# Substitutions in a nanobody against Propionivibrio lysozyme

The target is lysozyme from Propionivibrio; the sequence shown may be one domain of it.

Target: MLLARDLEPLEIYLSAVFPDLTQNEFDALASFCFNVGLRAFETSTMFRMLKAGDKTGAANEFGRWIHGGGKELPGLVRRRADERDLFLGR

Starting nanobody: QVQLQESGGGLVQAGGSLRLSCAGSGRSISTLAMAWFRQAPGKEREFVSSISGGNGSTVYRDSVKGRFTIARDNAANAVYLQMNSLKPEDTAVYYCAAQDRRTFKIYWGQGTQVTVSS

In silico complex, binder last:
């Protein structure tokens, strides 16, 4: 479980880069960026879709980020599904 | 409301160091998340580093990690960016930003120019 204070440095980054995010979108992206890292996020298809205003396309990208050490990790599958649902306000 | 004023920019040779300061006024910045961004001519503003208002945790852009250090000085109501091993690609206007935790509103400074000559 991520602590809200662990996300603060990423929140100012996200607010500056994507000023029109809802709270749910913001929280989901902060959780995602914390886990995968800023370089991975900034080079991702998700990032490009967000920059283009395609939030639906961006939401569909969460499910691609489920591997560690070359294999699918059930914990990441659950985490990405939770992040996608949060992003979508579900 | 908070006003932010950056200082410490200038011209420096590659490999050199600069320390940027961001002084807050109008209210304390001690509990605000703070960040440095930079913008080179013709490019989008890009994130450099941030520091939490809470536990002091930090994030760095990969290209500056190990060379730049963000630090908070609550007694001075300021944050700093220590920039070491500067490269010509670090040339940019550097902006300080603060974020209100309740509203998520971002307050920006006016910027300070850093120029790194080869």

Every structure and outcome below is computed, and no binding measurement stands behind any of them. Residues are numbered sequentially along each chain as shown.

1. The first design makes two substitutions in the starting nanobody, A33->K in CDR1 and F104->R in CDR3. Binding to the target after A33->K and F104->R is predicted to be reduced, so the starting design remains the current lead. In the lead, the binder's A33 sits against target I12, and its F104 lies against target Q23 and F26. K33 turns instead to target E8 and E11 and forms a salt bridge with E11, while R104 hydrogen-bonds to Q23 and keeps contact with F26. The new polar contacts do not make up the difference in the model. One possible reason is that charged side chains pay a cost for leaving water at a largely greasy surface. The two changes are not separated here.

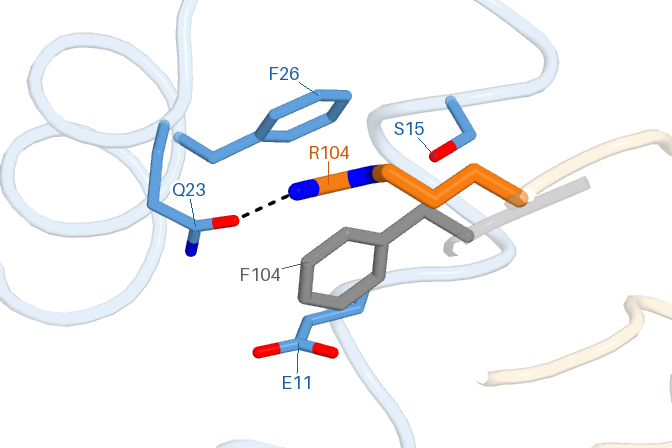
Close-up of F104->R, with the old side chain in gray, the new one in orange and target residues E11, S15, Q23 and F26 in blue. The close-ups each come from a single predicted structure, whose polar contacts are dashed; the description keeps to bonds found in a majority of the models.

2. The next design combines A35->V in CDR1 with F104->Y and I106->H in CDR3. Binding to the target under these three substitutions is predicted to be severely impaired, and the current lead stands. In the lead, A35 touches target I12, F104 covers Q23 and F26, and I106 rests against S15 and A16. The model cannot place the altered binder reliably, so there are no new contacts to compare. I106->H does put a polar ring where a greasy side chain had been, which may contribute, but the result belongs to all three changes together.

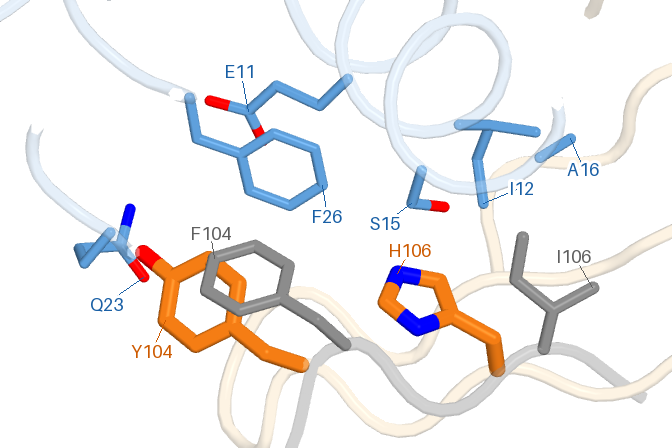
Close-up of I106->H and F104->Y, with target residues E11, I12, S15, A16, Q23 and F26.

3. This design pairs S57->N in CDR2 with I106->A in CDR3. Predicted affinity for the S57->N, I106->A variant goes down, and the current lead is kept. Residue 57 is at the edge of the interface: the serine brushes target R5 and P9, and the asparagine brushes D6 and P9. At 106, isoleucine reaches both S15 and A16 of the target, whereas alanine reaches only A16. Nearby, the side chain of the binder's Q99 moves its hydrogen bond from the backbone of I12 to that of E11, and the backbone of F104 gains one to S15. The smaller greasy surface at 106 is a plausible cause, though S57->N may share in it.

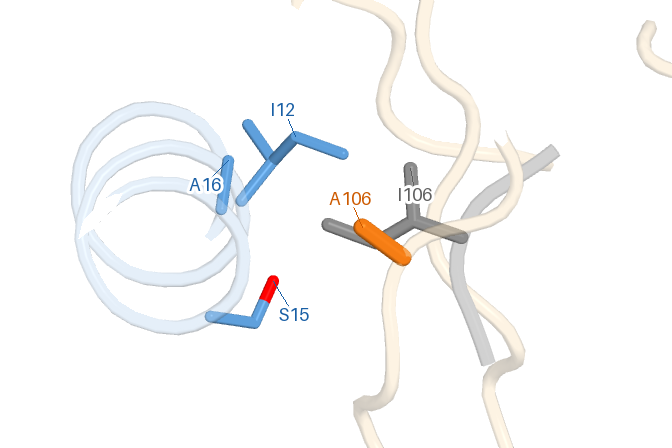
Close-up of I106->A, with target residues I12, S15 and A16.

4. Here A33->P in CDR1 joins S50->H in CDR2. If the binder undergoes both substitutions, its complex with the target is expected to form less readily, and the current lead is unchanged. A33 leaves target I12, and P33 meets E8 instead. S50 normally hydrogen-bonds to the backbone of target P9; H50 bonds to E8 while still touching P9. Around them, the binder's F47 loses L38, and S52 loses both E8 and P9, although F104 gains E11. The larger side chains may be disturbing their neighbors, but the design does not show which one matters more.

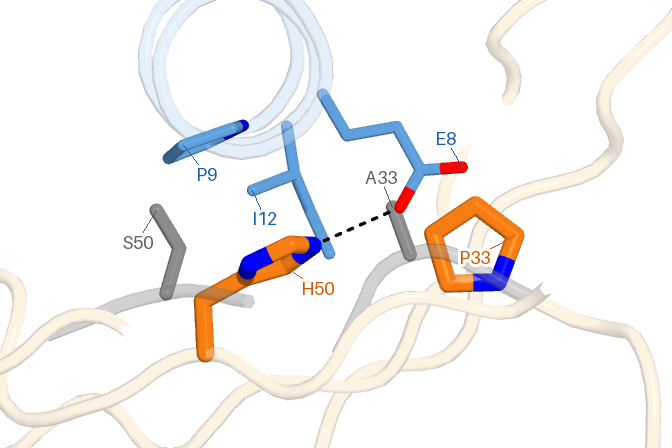
Close-up of S50->H and A33->P, with target residues E8, P9 and I12.

5. This design carries A35->F in CDR1 and S52->W in CDR2. Binding to the target after A35->F and S52->W is predicted to be strongly reduced, so the current lead stays in place. In the lead, A35 is a small contact against target I12, and S52 fits beside E8 and P9. No dependable arrangement emerges for the altered binder, so its contacts cannot explain the loss. Both substitutions replace a small side chain with a large aromatic one, and crowding is a reasonable suspicion for the pair.

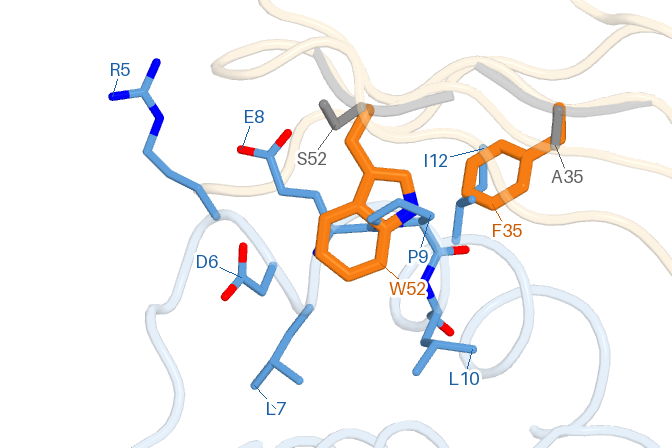
Close-up of S52->W and A35->F, with the variant laid onto the earlier design's pose and target residues R5, D6, L7, E8, P9, L10 and I12.

6. Two CDR3 positions change together, A97->L and F104->K. Binding to the target under A97->L and F104->K is predicted to be improved, and this design becomes the current lead. A97 only grazes target I12, while L97 rests firmly against it. In contrast, K104 gives up most of the contact that F104 had with Q23 and F26. The binder's framework residue F37 also picks up target V17. The added greasy contact at I12 is the likelier source of the gain, but the pair was changed together and the credit remains shared.

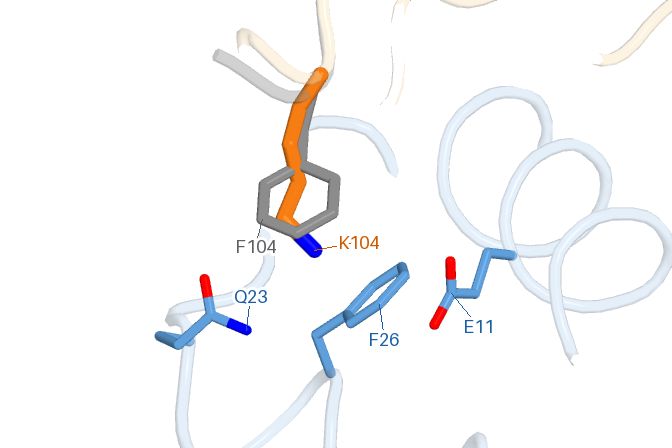
Close-up of F104->K, with target residues E11, Q23 and F26.

7. On the new lead, S57->N in CDR2 is combined with I106->V in CDR3. Predicted affinity for this variant goes down sharply, and the current lead is retained. N57 brushes target R5, where S57 had brushed D6 and P9. V106 still sits against S15, as I106 does in this lead. The clearest loss is elsewhere: the side chain of the binder's S50 no longer hydrogen-bonds to the backbone of P9. Valine is slightly smaller than isoleucine, but the listed contacts do not account for so large a drop.

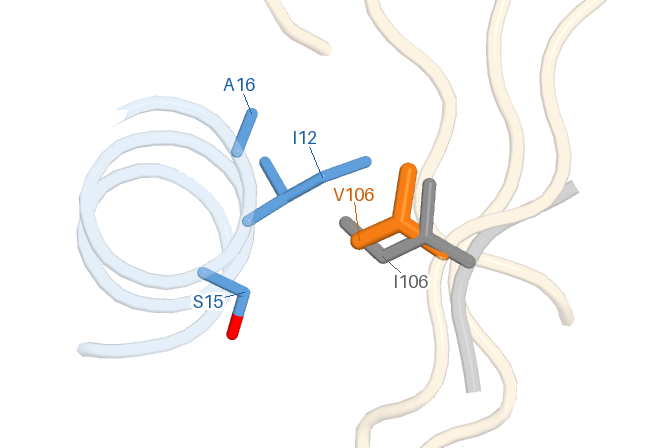
Close-up of I106->V, with target residues I12, S15 and A16.

8. This design brings together G53->S and S57->A in CDR2 and I106->L in CDR3. If the binder undergoes these substitutions, its complex with the target is predicted to form more readily, and the design becomes the current lead. The backbone of residue 53 already hydrogen-bonds to target E8; S53 keeps that bond and adds one from its side chain. A57 makes only a light touch on P9. L106 holds S15 and regains A16, and K104 now rests against F26. An extra polar partner for acidic E8 and wider greasy contact at A16 both fit the gain, without showing how much each contributes.

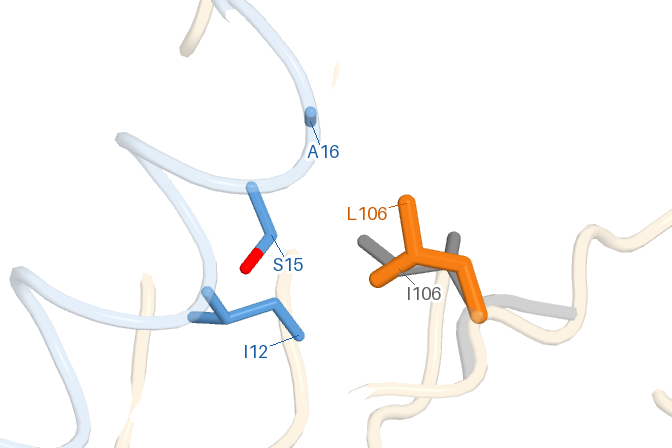
Close-up of I106->L, with target residues I12, S15 and A16.

9. Three substitutions enter the lead: M34->I in CDR1, and S52->F and A57->I in CDR2. Binding to the target after these changes is predicted to be greatly reduced, leaving the current lead as it was. I34 grazes target I12 just as M34 does, and F52 still meets E8 and P9. I57, however, has no steady contact with the target. The binder's S50 loses both its hydrogen bond to the backbone of P9 and its packing there, and V59 lets go of L10. Added bulk in CDR2 may be displacing these neighbors, but the three changes cannot be told apart.

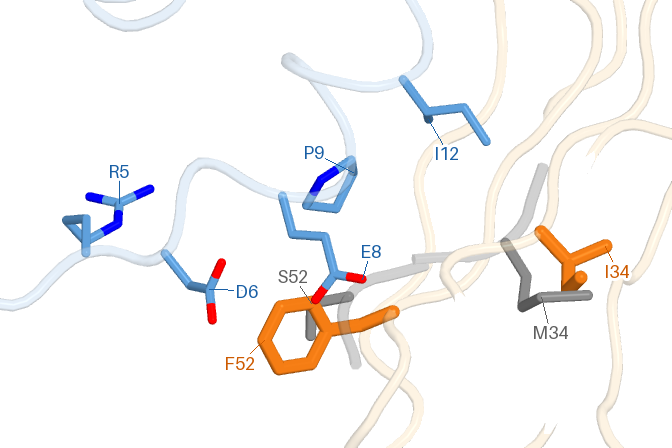
Close-up of S52->F and M34->I, with target residues R5, D6, E8, P9 and I12.

10. A single CDR3 substitution follows, L106->Y. Binding to the target under L106->Y is predicted to be badly impaired, and the current lead holds. L106 lies against target S15 and A16; Y106 leaves both and contacts P19. Other binder residues lose ground as well: V59 no longer meets L10, and Q99 and R101 lose their side-chain hydrogen bonds to the backbones of I12 and A4. The larger, more polar ring seems a poor substitute for leucine at this spot, and here the change stands alone.

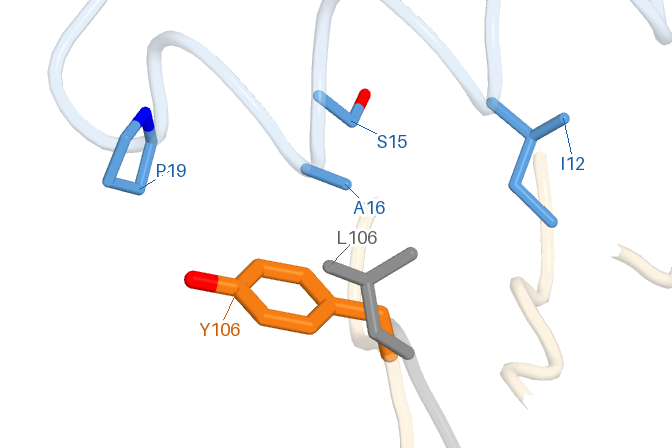
Close-up of L106->Y, with target residues I12, S15, A16 and P19.

11. Two CDR2 positions change, S50->G and G54->S. Predicted affinity for the S50->G, G54->S variant goes down, and the current lead remains. S50 touches target P9 and hydrogen-bonds to its backbone through the serine side chain. Glycine has no side chain to do this, and G50 merely skims P9. S54 gains a contact with R5, where G54 had only brushed R5 and E8. The lost hydrogen bond is a sensible explanation, though G54->S is not tested separately.

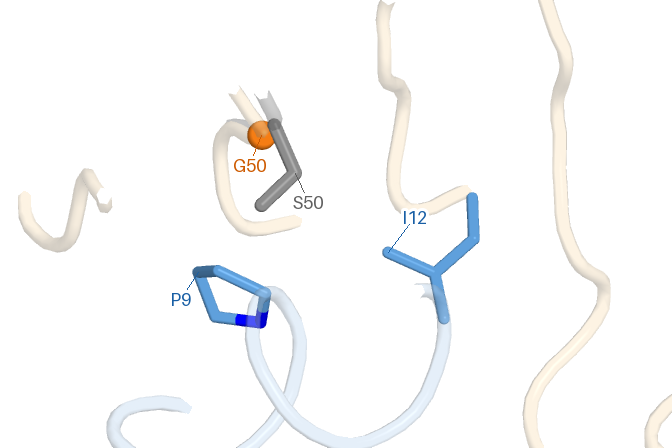
Close-up of S50->G, with target residues P9 and I12.

12. Only CDR3 position 97 changes, L97->H. If the binder undergoes L97->H, its complex with the target is expected to form far less readily, and the current lead is kept. L97 rests against target I12, whereas H97 sits against A16. The binder's V59 also loses L10, R101 loses its hydrogen bond to the backbone of A4, and K104 loses F26. Histidine is more polar than leucine and likely a weaker match for greasy I12.

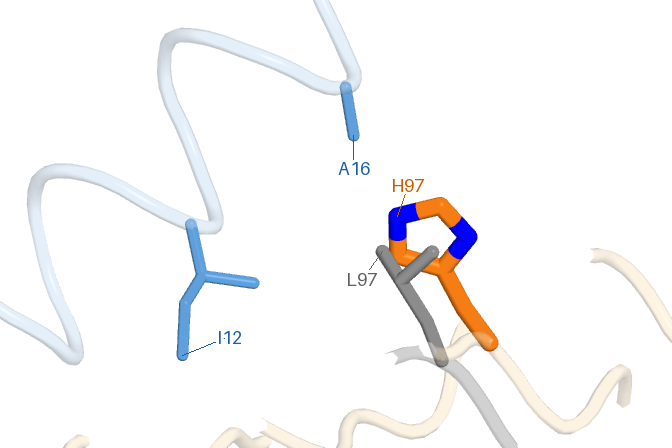
Close-up of L97->H, with target residues I12 and A16.

13. V59->A in CDR2 is joined by R101->P in CDR3. Binding to the target after V59->A and R101->P is predicted to be reduced, and the current lead stays. V59 covers target P9 and L10, while A59 only brushes P9 and L38. R101 forms a salt bridge with E11, hydrogen-bonds to the backbone of A4 and touches A4 and E8; P101 keeps only E8. The binder's K104 takes up a salt bridge with E11, which does not restore the lead's predicted binding. Lost charge at 101 and lost greasy surface at 59 could both contribute.

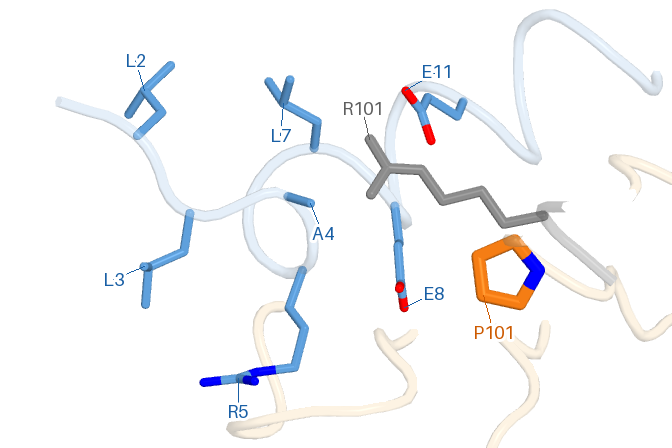
Close-up of R101->P, with target residues L2, L3, A4, R5, L7, E8 and E11.

14. One CDR3 substitution is made, K104->F, which restores the side chain of the starting design. Binding to the target under K104->F is predicted to be improved, and this design becomes the current lead. K104 rests against target F26; F104 covers both F26 and E11. The binder's R101 adds a salt bridge with E8, although its hydrogen bond to the backbone of A4 is lost, as is that of Q99 to the backbone of I12. An aromatic, uncharged side chain probably suits F26 better than lysine does.

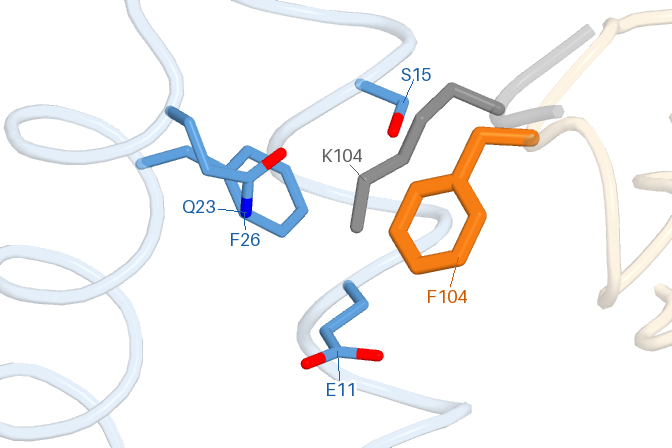
Close-up of K104->F, with target residues E11, S15, Q23 and F26.

15. In CDR2, S53->Y is tested alone. Predicted affinity for the S53->Y variant goes down steeply, so the current lead is unchanged. S53 hydrogen-bonds to target E8 through both its backbone and its side chain. Y53 still leans on E8 but makes neither bond, and the binder's V59 loses L10. The bulk of tyrosine may prevent the close approach that serine allows.

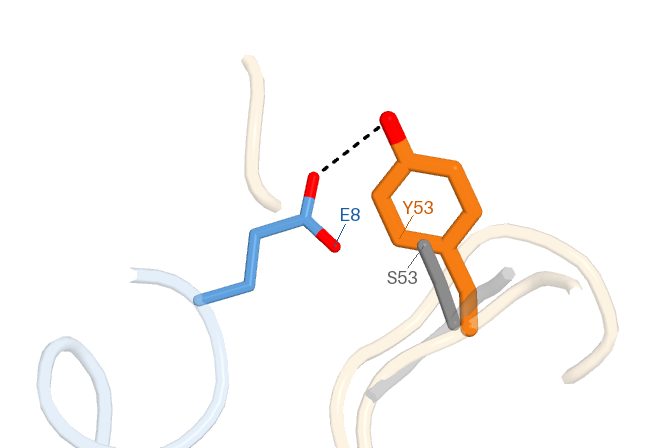
Close-up of S53->Y, with target residue E8.

16. This design combines S53->G in CDR2 with Q99->Y and R101->Y in CDR3. If the binder undergoes all three substitutions, its complex with the target is predicted to form much less readily, and the current lead stands. In the lead, S53 holds E8, Q99 touches I12 and hydrogen-bonds to S15, and R101 forms salt bridges with E8 and E11. The altered binder has no trustworthy modelled placement, so its contacts offer no explanation. Replacing R101 does remove a positive charge facing two acidic target residues, but the effect cannot be assigned to that change alone.

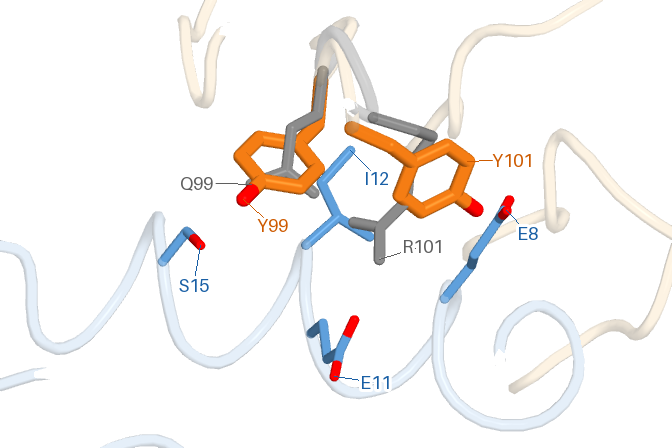
Close-up of Q99->Y and R101->Y, with the variant laid onto the earlier design's pose and target residues E8, E11, I12 and S15.

The best design overall is the one from paragraph 14, predicted to bind far better than the starting nanobody. It differs from the start by G53->S, S57->A, A97->L and I106->L, with phenylalanine again at 104.

Final nanobody: QVQLQESGGGLVQAGGSLRLSCAGSGRSISTLAMAWFRQAPGKEREFVSSISSGNGATVYRDSVKGRFTIARDNAANAVYLQMNSLKPEDTAVYYCLAQDRRTFKLYWGQGTQVTVSS

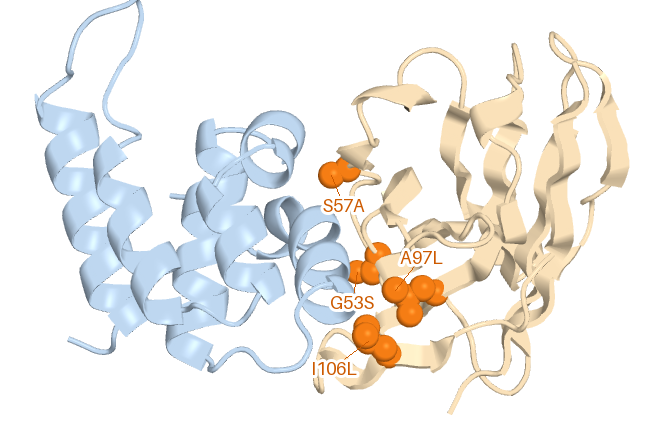
The whole final complex, with the target in pale blue, the binder in pale orange and the side chains that differ from the start as orange spheres.

What this target wants from a binder, as far as the predictions go, is a greasy CDR3 surface framed by well-placed polar contacts. Position 97 favors leucine against target I12, and histidine there is strongly disfavored on its own. Position 104 favors phenylalanine against F26: it beats lysine in a direct swap, which hints that L97 drove the earlier gain the two shared. Position 106 favors leucine against S15 and A16. Tyrosine fails there alone, while alanine, valine and histidine appear only in weaker combinations.

In CDR2, the predictions favor serine at 53, close to E8, and clearly disfavor tyrosine. Serine at 50, bonded to the backbone of P9, and valine at 59, covering P9 and L10, look worth keeping, though their replacements were always tested in company. The same doubt applies to arginine at 101, which pairs with E8 and E11, and to glutamine at 99, which meets I12 and S15.

The predictions also favor caution with bulk where the lead is small. Larger side chains at 33, 35 and 52 appear only in designs that lose ground, always alongside other changes. Position 57 touches the target lightly; alanine is tolerated within an improved combination, while asparagine and isoleucine occur only in poorer ones. The framework contacts, including E44 with K51, R61 with E42, and F47 with Y13 and L38, persist in the final model and were never varied, so their importance remains untested.